Substitutions in a nanobody against a BolA family transcriptional regulator

The nanobody covered a largely helical patch on its target, a BolA family transcriptional regulator. There, hydrophobic and aromatic side chains surrounded an arginine, with loops and a strand at the margins. All structures and binding effects described here were computed, and none was observed in an experiment.

Target sequence: MRKRPLDAETIRKLIESGLPEARVDVQGEDGVHFEATVVSPAFVGKAPLARHRMVYATLGELMGGAIHALQLKTLTPDEA

Starting nanobody: QVQLQESGGGLVQPGGSLRLSCAASGFTFSSYDMSWVRQAPEKGLEWVSTIMKIQNETYYKDSVKGRFTVSRDNAKNTLYLQMNSLKPEDAAQYYCARPDPNDYGDGEGAIDLRGQGTQVTVSS

The two are predicted to dock like this:
């Protein structure tokens, strides 16, 4: 039985679930390398390291497993 | 027992290089972001660098960017800091640190575990 490939929509939903005020765009044609832009008011006052750690926390074990690479752009609403 | 043990400090001339190591034990090293922090005499603790558990993404304090390189070897449970072009202002006690995974603070977050440190001295 063939597993369904991981897709950008699933990643987007996970990030939105863990960061409910975020607006999230995710692209990843090959199902293993993804780019995400995450806009959230929760990033206000946080350095890029903290913002990225917040996003990665929403994805749990998928980072390093099914997701081989995730390129992040994390913005506050004023920066978007 | 959960431990972080730093080594590799020493005395070096300005412009010199040192490589620090940190041996981790008692926890699943590969499941944590890891940081280097430092403390000079009469100063507070200063964040230097972080390497993420995922994708080996690295972050540096501006004053060390381009001179220091953080890396990790998960098979050896070891964190490294390659320090090049050392300056007198880099002299400090250097600590290997495990950031609190749930506290993002105003940047680098809180530290839930650190070692005893290793001394780096830069003098002519």
């Amino acid at each position: 039985m063939r597993k369904r490939p991981l897709d950008a929509e699933t990643i987007r939903k996970l990030i939105e679930s863990g960061l409910p005020e975020a607006r999230v765009d995710v692209q990843g044609e090959d199902g293993v390398h993804f780019e995400a832009t995450v806009v959230s008011p929760a990033f206000v006052g946080k350095a890029p390291l903290a913002r990225h750690r917040m996003v990665y926390a929403t994805l749990g074990e998928l980072m390093g497993g099914a997701i081989h690479a995730l390129q992040l752009k994390t913005l506050t609403p004023d920066e978007a | 027992q959960v431990q972080l043990q730093e080594s590799g400090g020493g005395l070096v001339q300005p412009g010199g290089s040192l490589r620090l190591s940190c041996a981790a034990s008692g926890f699943t090293f590969s499941s944590y972001d890891m940081s280097w922090v430092r403390q000079a005499p009469e100063k507070g603790l200063e964040w230097v660098s972080t390497i993420m558990k995922i994708q080996n993404e690295t972050y540096y304090k501006d004053s060390v960017k381009g001179r220091f390189t953080v890396s990790r070897d998960n098979a050896k449970n070891t964190l490294y800091l390659q320090m090049n072009s050392l300056k007198p202002e880099d002299a400090a006690q250097y600590y290997c640190a495990r950031p609190d995974p749930n506290d993002y603070g105003d940047g680098e977050g809180a530290i839930d575990l650190r070692g005893q440190g290793t001394q780096v001295t830069v003098s002519s």

Residues were numbered sequentially along each chain, without an antibody numbering scheme. Each mutant was made from and compared with the incumbent, the best design up to that point.

The first mutant combined D33Q in CDR1 with P101Q in CDR3. Binder D33 had formed a salt bridge with target R53, which P101 only grazed. The pair was far inferior by the score and was dropped. It could not be placed reliably on the target. Losing the charge pair was a plausible cause, but so was losing proline's restraint on the loop.

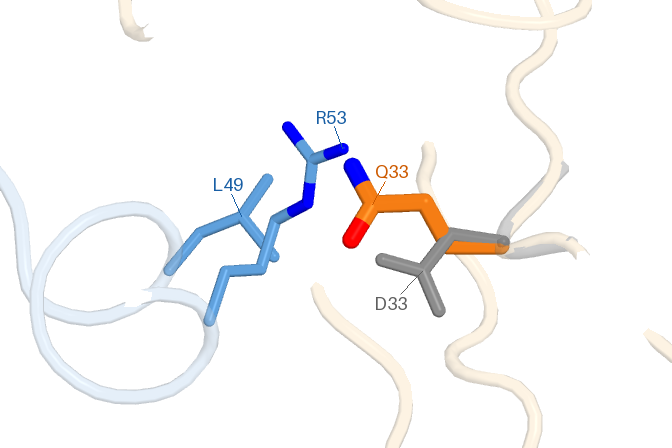
D33Q is overlaid on the earlier pose near target L49 and R53, with the old side chain gray, the new one orange and target residues blue. Throughout, dashed lines are the polar contacts of just the one model drawn; the text counts only contacts that most of the models share.

I54W changed a CDR2 isoleucine that rested against target M63. The score was essentially level, so I54 stayed. Tryptophan reached target Y56, M63, I67, A69 and L70, and the contacts did not explain why this wider reach brought no gain.

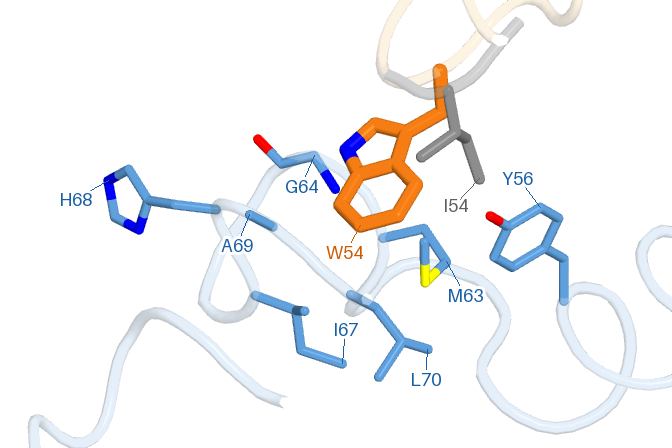
I54W is shown with target Y56, M63, I67, A69 and L70.

M52Y replaced a CDR2 methionine lying against target R53 and Y56. By the score, this mutant was far inferior, and M52 was retained. No dependable binding geometry emerged, perhaps because a rigid ring could not fit where flexible methionine had.

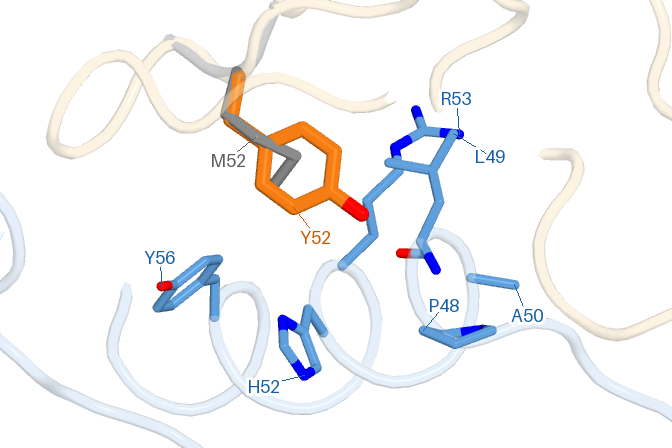
M52Y is overlaid on the earlier pose among target L49, H52, R53 and Y56.

Y104T and D106S came together in CDR3, where Y104 lay against target R53 and M54 and D106 brushed target G45. The mutant proved inferior by the score and was set aside. Its placement was uncertain. Threonine may have covered too little of the helix, although the lost charge at binder position 106 could also have mattered.

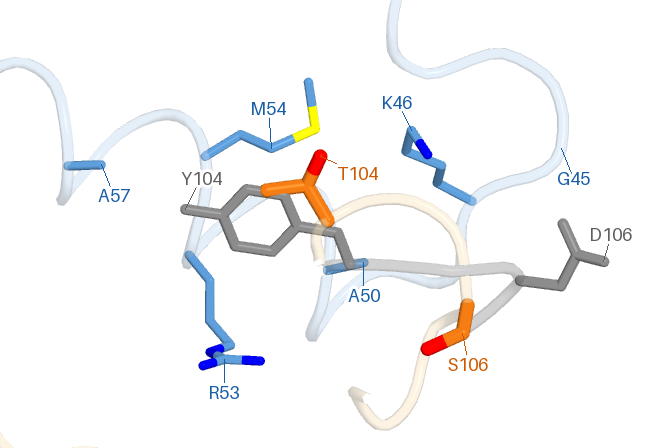
Y104T and D106S are overlaid on the earlier pose near target G45, K46, R53 and M54.

Q55G removed a CDR2 side chain that touched target A69 and L70 and hydrogen-bonded to target Y56 and the L70 backbone. The result was inferior by the score, so Q55 remained. New contacts could not be assigned, but glycine presumably gave up the amide's link between the target's helix and strand.

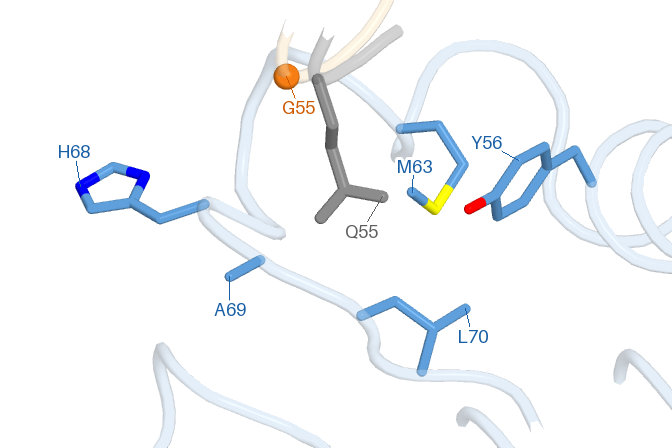
Q55G is shown with target Y56, M63, A69 and L70.

T50R altered a CDR2 threonine that, like binder framework residue W47, sat against target L49. Far inferior by the score, it was discarded. The model found no convincing arrangement, and a long, charged side chain probably suited this hydrophobic contact poorly.

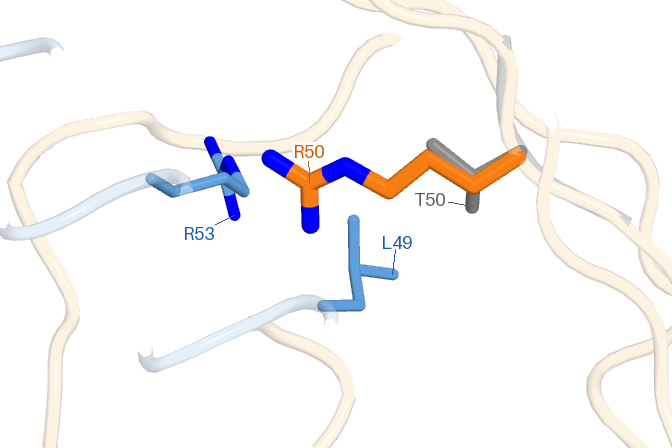
T50R is overlaid on the earlier pose beside target L49 and R53.

P99D exchanged a CDR3 proline that barely reached target R53. The mutant was far inferior by the score, and the incumbent stood. Its orientation was unresolved. An acid near arginine can look attractive, but binder D33 already paired with R53, and another carboxylate may have shed water without gaining a partner.

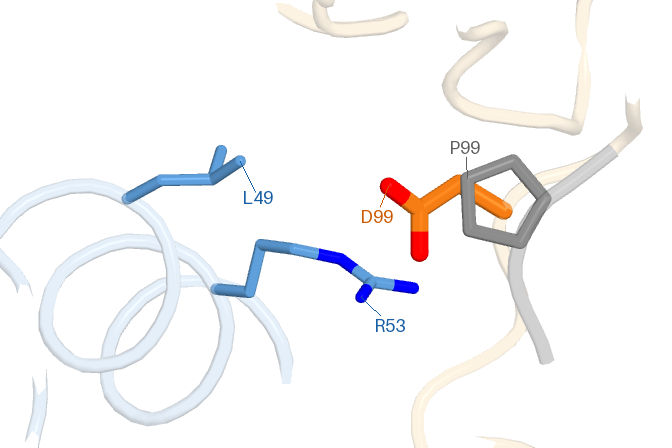
P99D is overlaid on the earlier pose near target L49 and R53.

E57M replaced a CDR2 glutamate that both leaned on and hydrogen-bonded to target Y56. It roughly tied by the score and was not adopted. Methionine kept the packing without the bond, while binder Y59 gained packing against target H52 and binder D103 a backbone hydrogen bond to target R53. These changes may have offset one another.

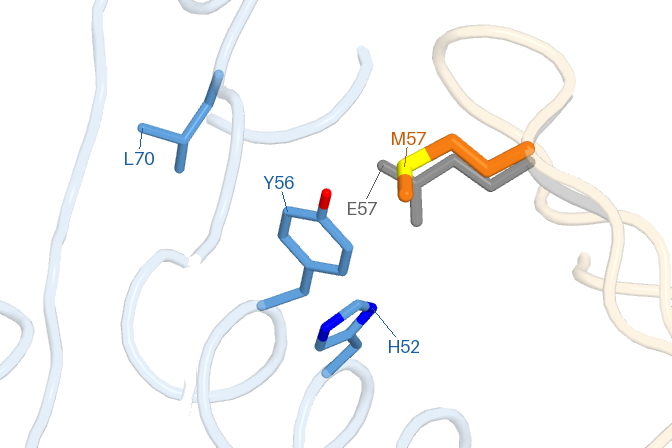
E57M is shown with target H52, Y56 and L70.

Q55D was paired with Y104F. Binder Q55 had bridged target Y56 and L70, while Y104 had covered target R53 and M54. By the score the pair was far inferior, and neither was kept. No trustworthy complex was predicted. Shortening and charging the glutamine could have broken its hydrogen bonds, but this mutant alone could not separate the two substitutions.

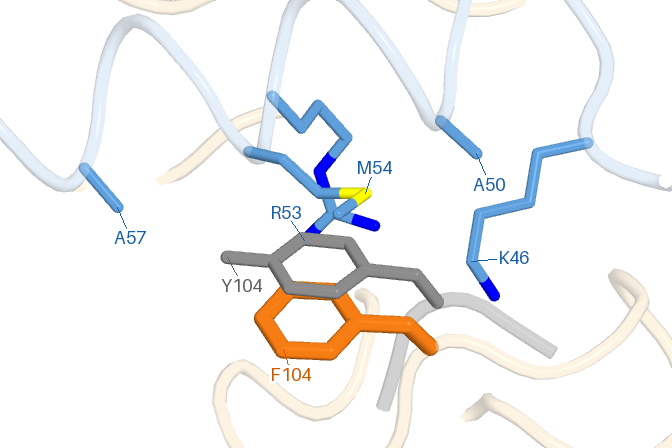
Y104F is overlaid on the earlier pose near target R53, M54 and A57.

G107H added a side chain where CDR3 only skimmed target A47 and A50. This mutant was superior by the score and became the incumbent. Histidine lay against A47, and backbone-to-backbone hydrogen bonds joined binder H107 to target A50 and binder D106 to target A47. The substitution probably helped seat this stretch of the loop.

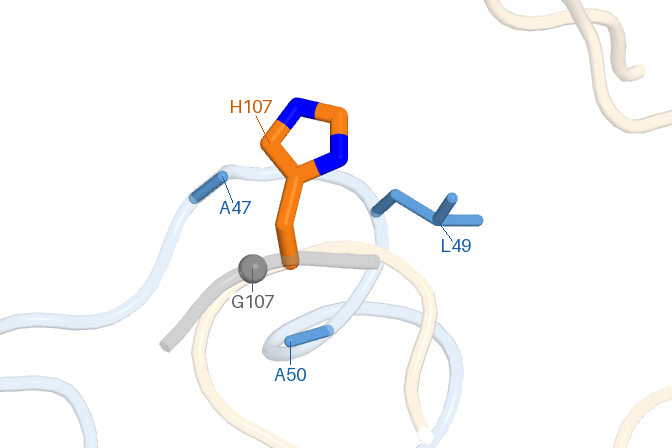
G107H is shown with target A47, L49 and A50.

T50V swapped a hydroxyl for a methyl on the binder threonine touching target L49. It came out inferior by the score, and threonine stayed. With no reliable placement, the cause was unclear, although the similar sizes of the two residues suggested a role for the hydroxyl.

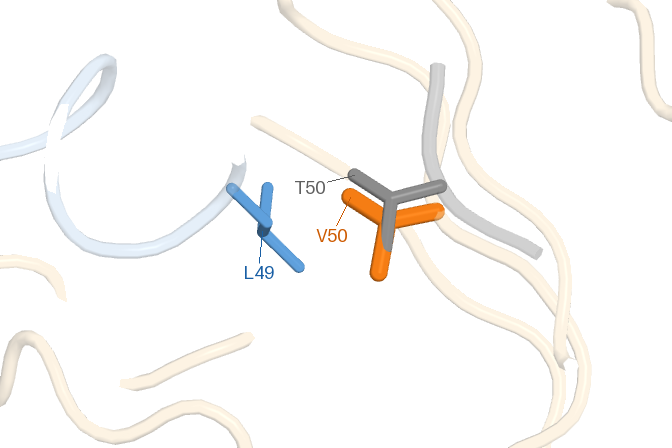
T50V is shown beside target L49.

P101L changed the CDR3 proline that had lightly touched target R53 in the starting design. The substitution was far inferior by the score and was abandoned. Its contacts could not be established. Proline restricts the backbone, so it may have contributed more by shaping the loop than by touching the target.

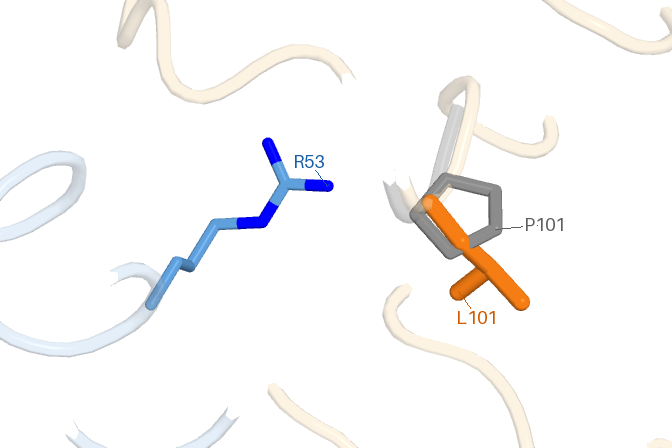
P101L is shown beside target R53.

D106W replaced a CDR3 aspartate that by now formed a salt bridge with target K46, besides its backbone bond to target A47. The mutant was far inferior by the score, leaving D106 in place. It had no well-defined position on the target. The bulky indole may have crowded the loop while also removing a favorable charge.

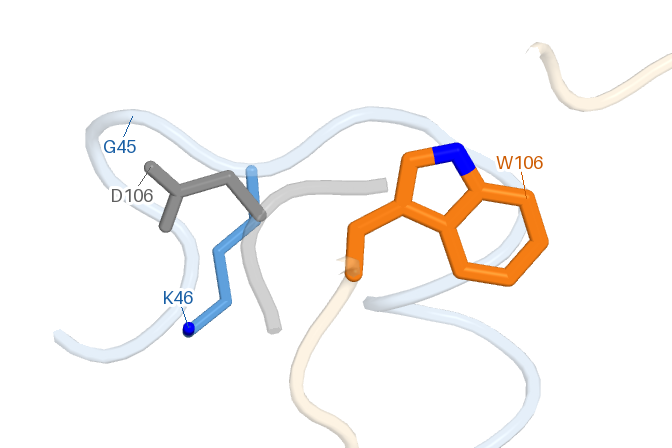
D106W is overlaid on the earlier pose near target G45 and K46.

Y104F, this time alone, removed the hydroxyl from the binder ring lying across target R53, M54 and A57. Superior by the score, it joined H107 in the incumbent. Phenylalanine kept the same partners, so the contacts did not explain the gain, though a less polar ring may have suited this surface. The result pointed to Q55D as the likely problem in the earlier pair, with the caveat that H107 had been absent then.

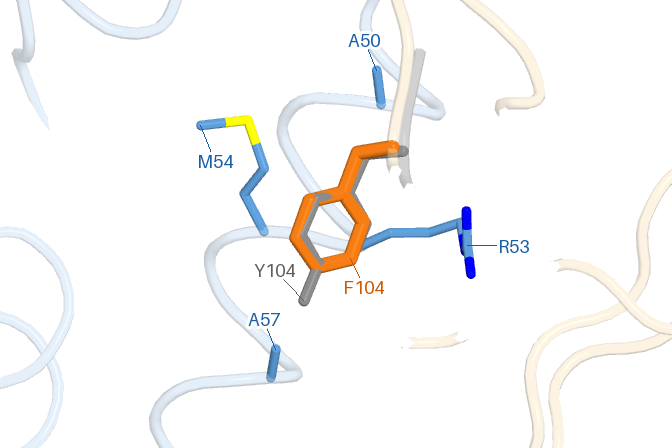
Y104F is shown with target A50, R53, M54 and A57.

E57Q in CDR2 was combined with P99L in CDR3. In the incumbent, E57 hydrogen-bonded to target H52 and Y56 and rested on the latter, while P99 scarcely met target R53. The mutant was superior by the score, and both substitutions were carried forward. Q57 kept only the Y56 contacts, and L99 packed against R53. Binder Y59 took over from M52 in packing against target H52, and the binder's D103 backbone bonded to R53. Target K46 gained a hydrogen bond with the F104 backbone but lost its bond to binder G105 and its salt bridge with D106. Closer packing around R53 may have helped, but neither substitution could be credited alone.

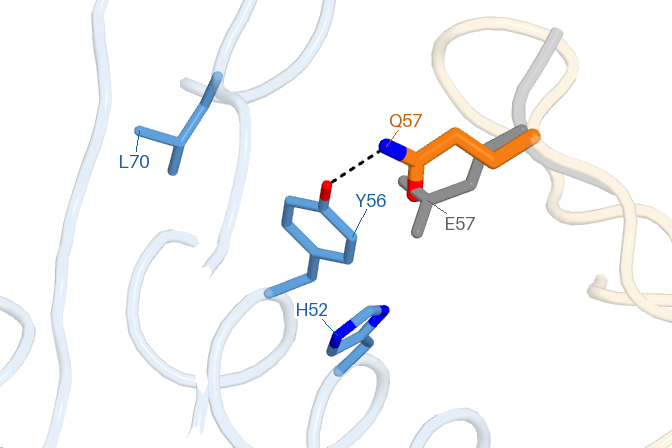
E57Q is shown with target H52, Y56 and L70.

M52E and Q57L both altered CDR2, where M52 contacted target R53 and Y56, and Q57 touched and hydrogen-bonded to Y56. Together they were far inferior by the score and were rejected. The predicted arrangement was unreliable. Burying a charge at position 52 was one possible cause, and placing a branched, nonpolar side chain at 57 was another.

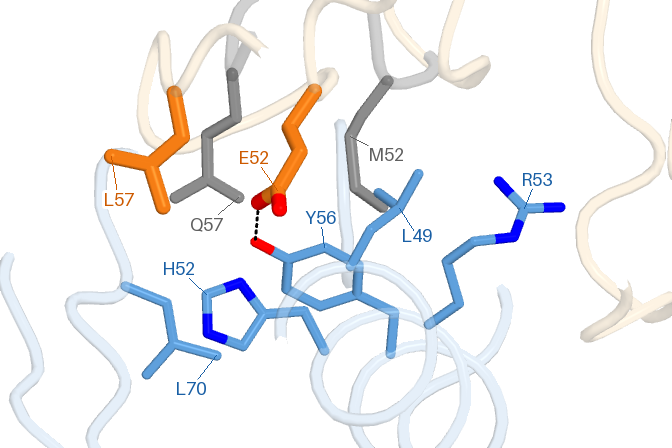
M52E and Q57L are shown with target H52, R53, Y56 and L70.

F104L replaced the CDR3 residue whose ring covered target R53, M54 and A57 and whose backbone bonded to target K46. By the score it was far inferior, so F104 was kept. Leucine touched the same helix residues, but the backbone bond disappeared, as did packing of binder Q57 on target Y56 and binder D106 on K46. A broad, flat ring probably supported the interface in a way leucine could not.

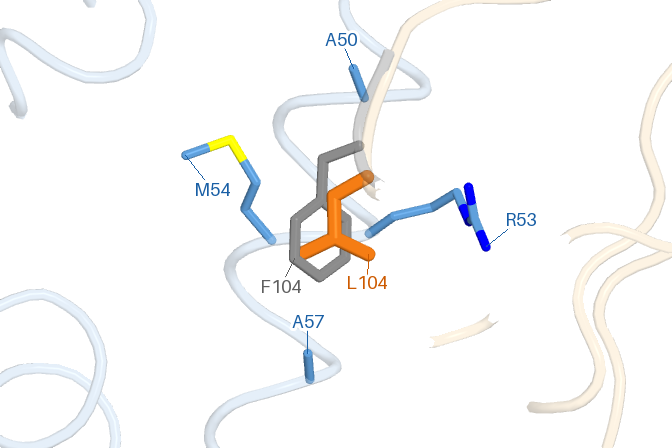
F104L is shown with target A50, R53, M54 and A57.

The best design overall carried E57Q, P99L, Y104F and G107H. It was far superior to the start by the score, and its interface was predicted with moderate confidence.

Final nanobody: QVQLQESGGGLVQPGGSLRLSCAASGFTFSSYDMSWVRQAPEKGLEWVSTIMKIQNQTYYKDSVKGRFTVSRDNAKNTLYLQMNSLKPEDAAQYYCARLDPNDFGDHEGAIDLRGQGTQVTVSS

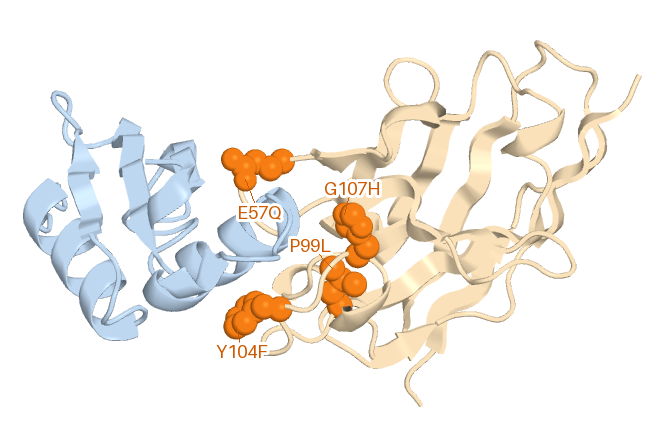
The whole final complex is shown with the target pale blue, the binder pale orange and side chains that differ from the start as orange spheres.

The predictions favored a binder that surrounded target R53 with an acid at position 33, flexible methionine at 52 and an aromatic ring at 104, preferably phenylalanine. Leucine at 99 was favored in company with glutamine at 57. Target Y56 and the nearby strand suited the hydrogen-bonding amide of binder Q55, while target L49 was met by binder W47, Y59 and a small, polar T50. In CDR3, the predictions favored keeping P101 and placing D106 and H107 against the target loop around A47. They gave no reward for extra bulk at binder position 54, and they disfavored large rings at 52 or 106, arginine or valine at 50, glycine at 55, aspartate at 99 and loss of the ring at 104.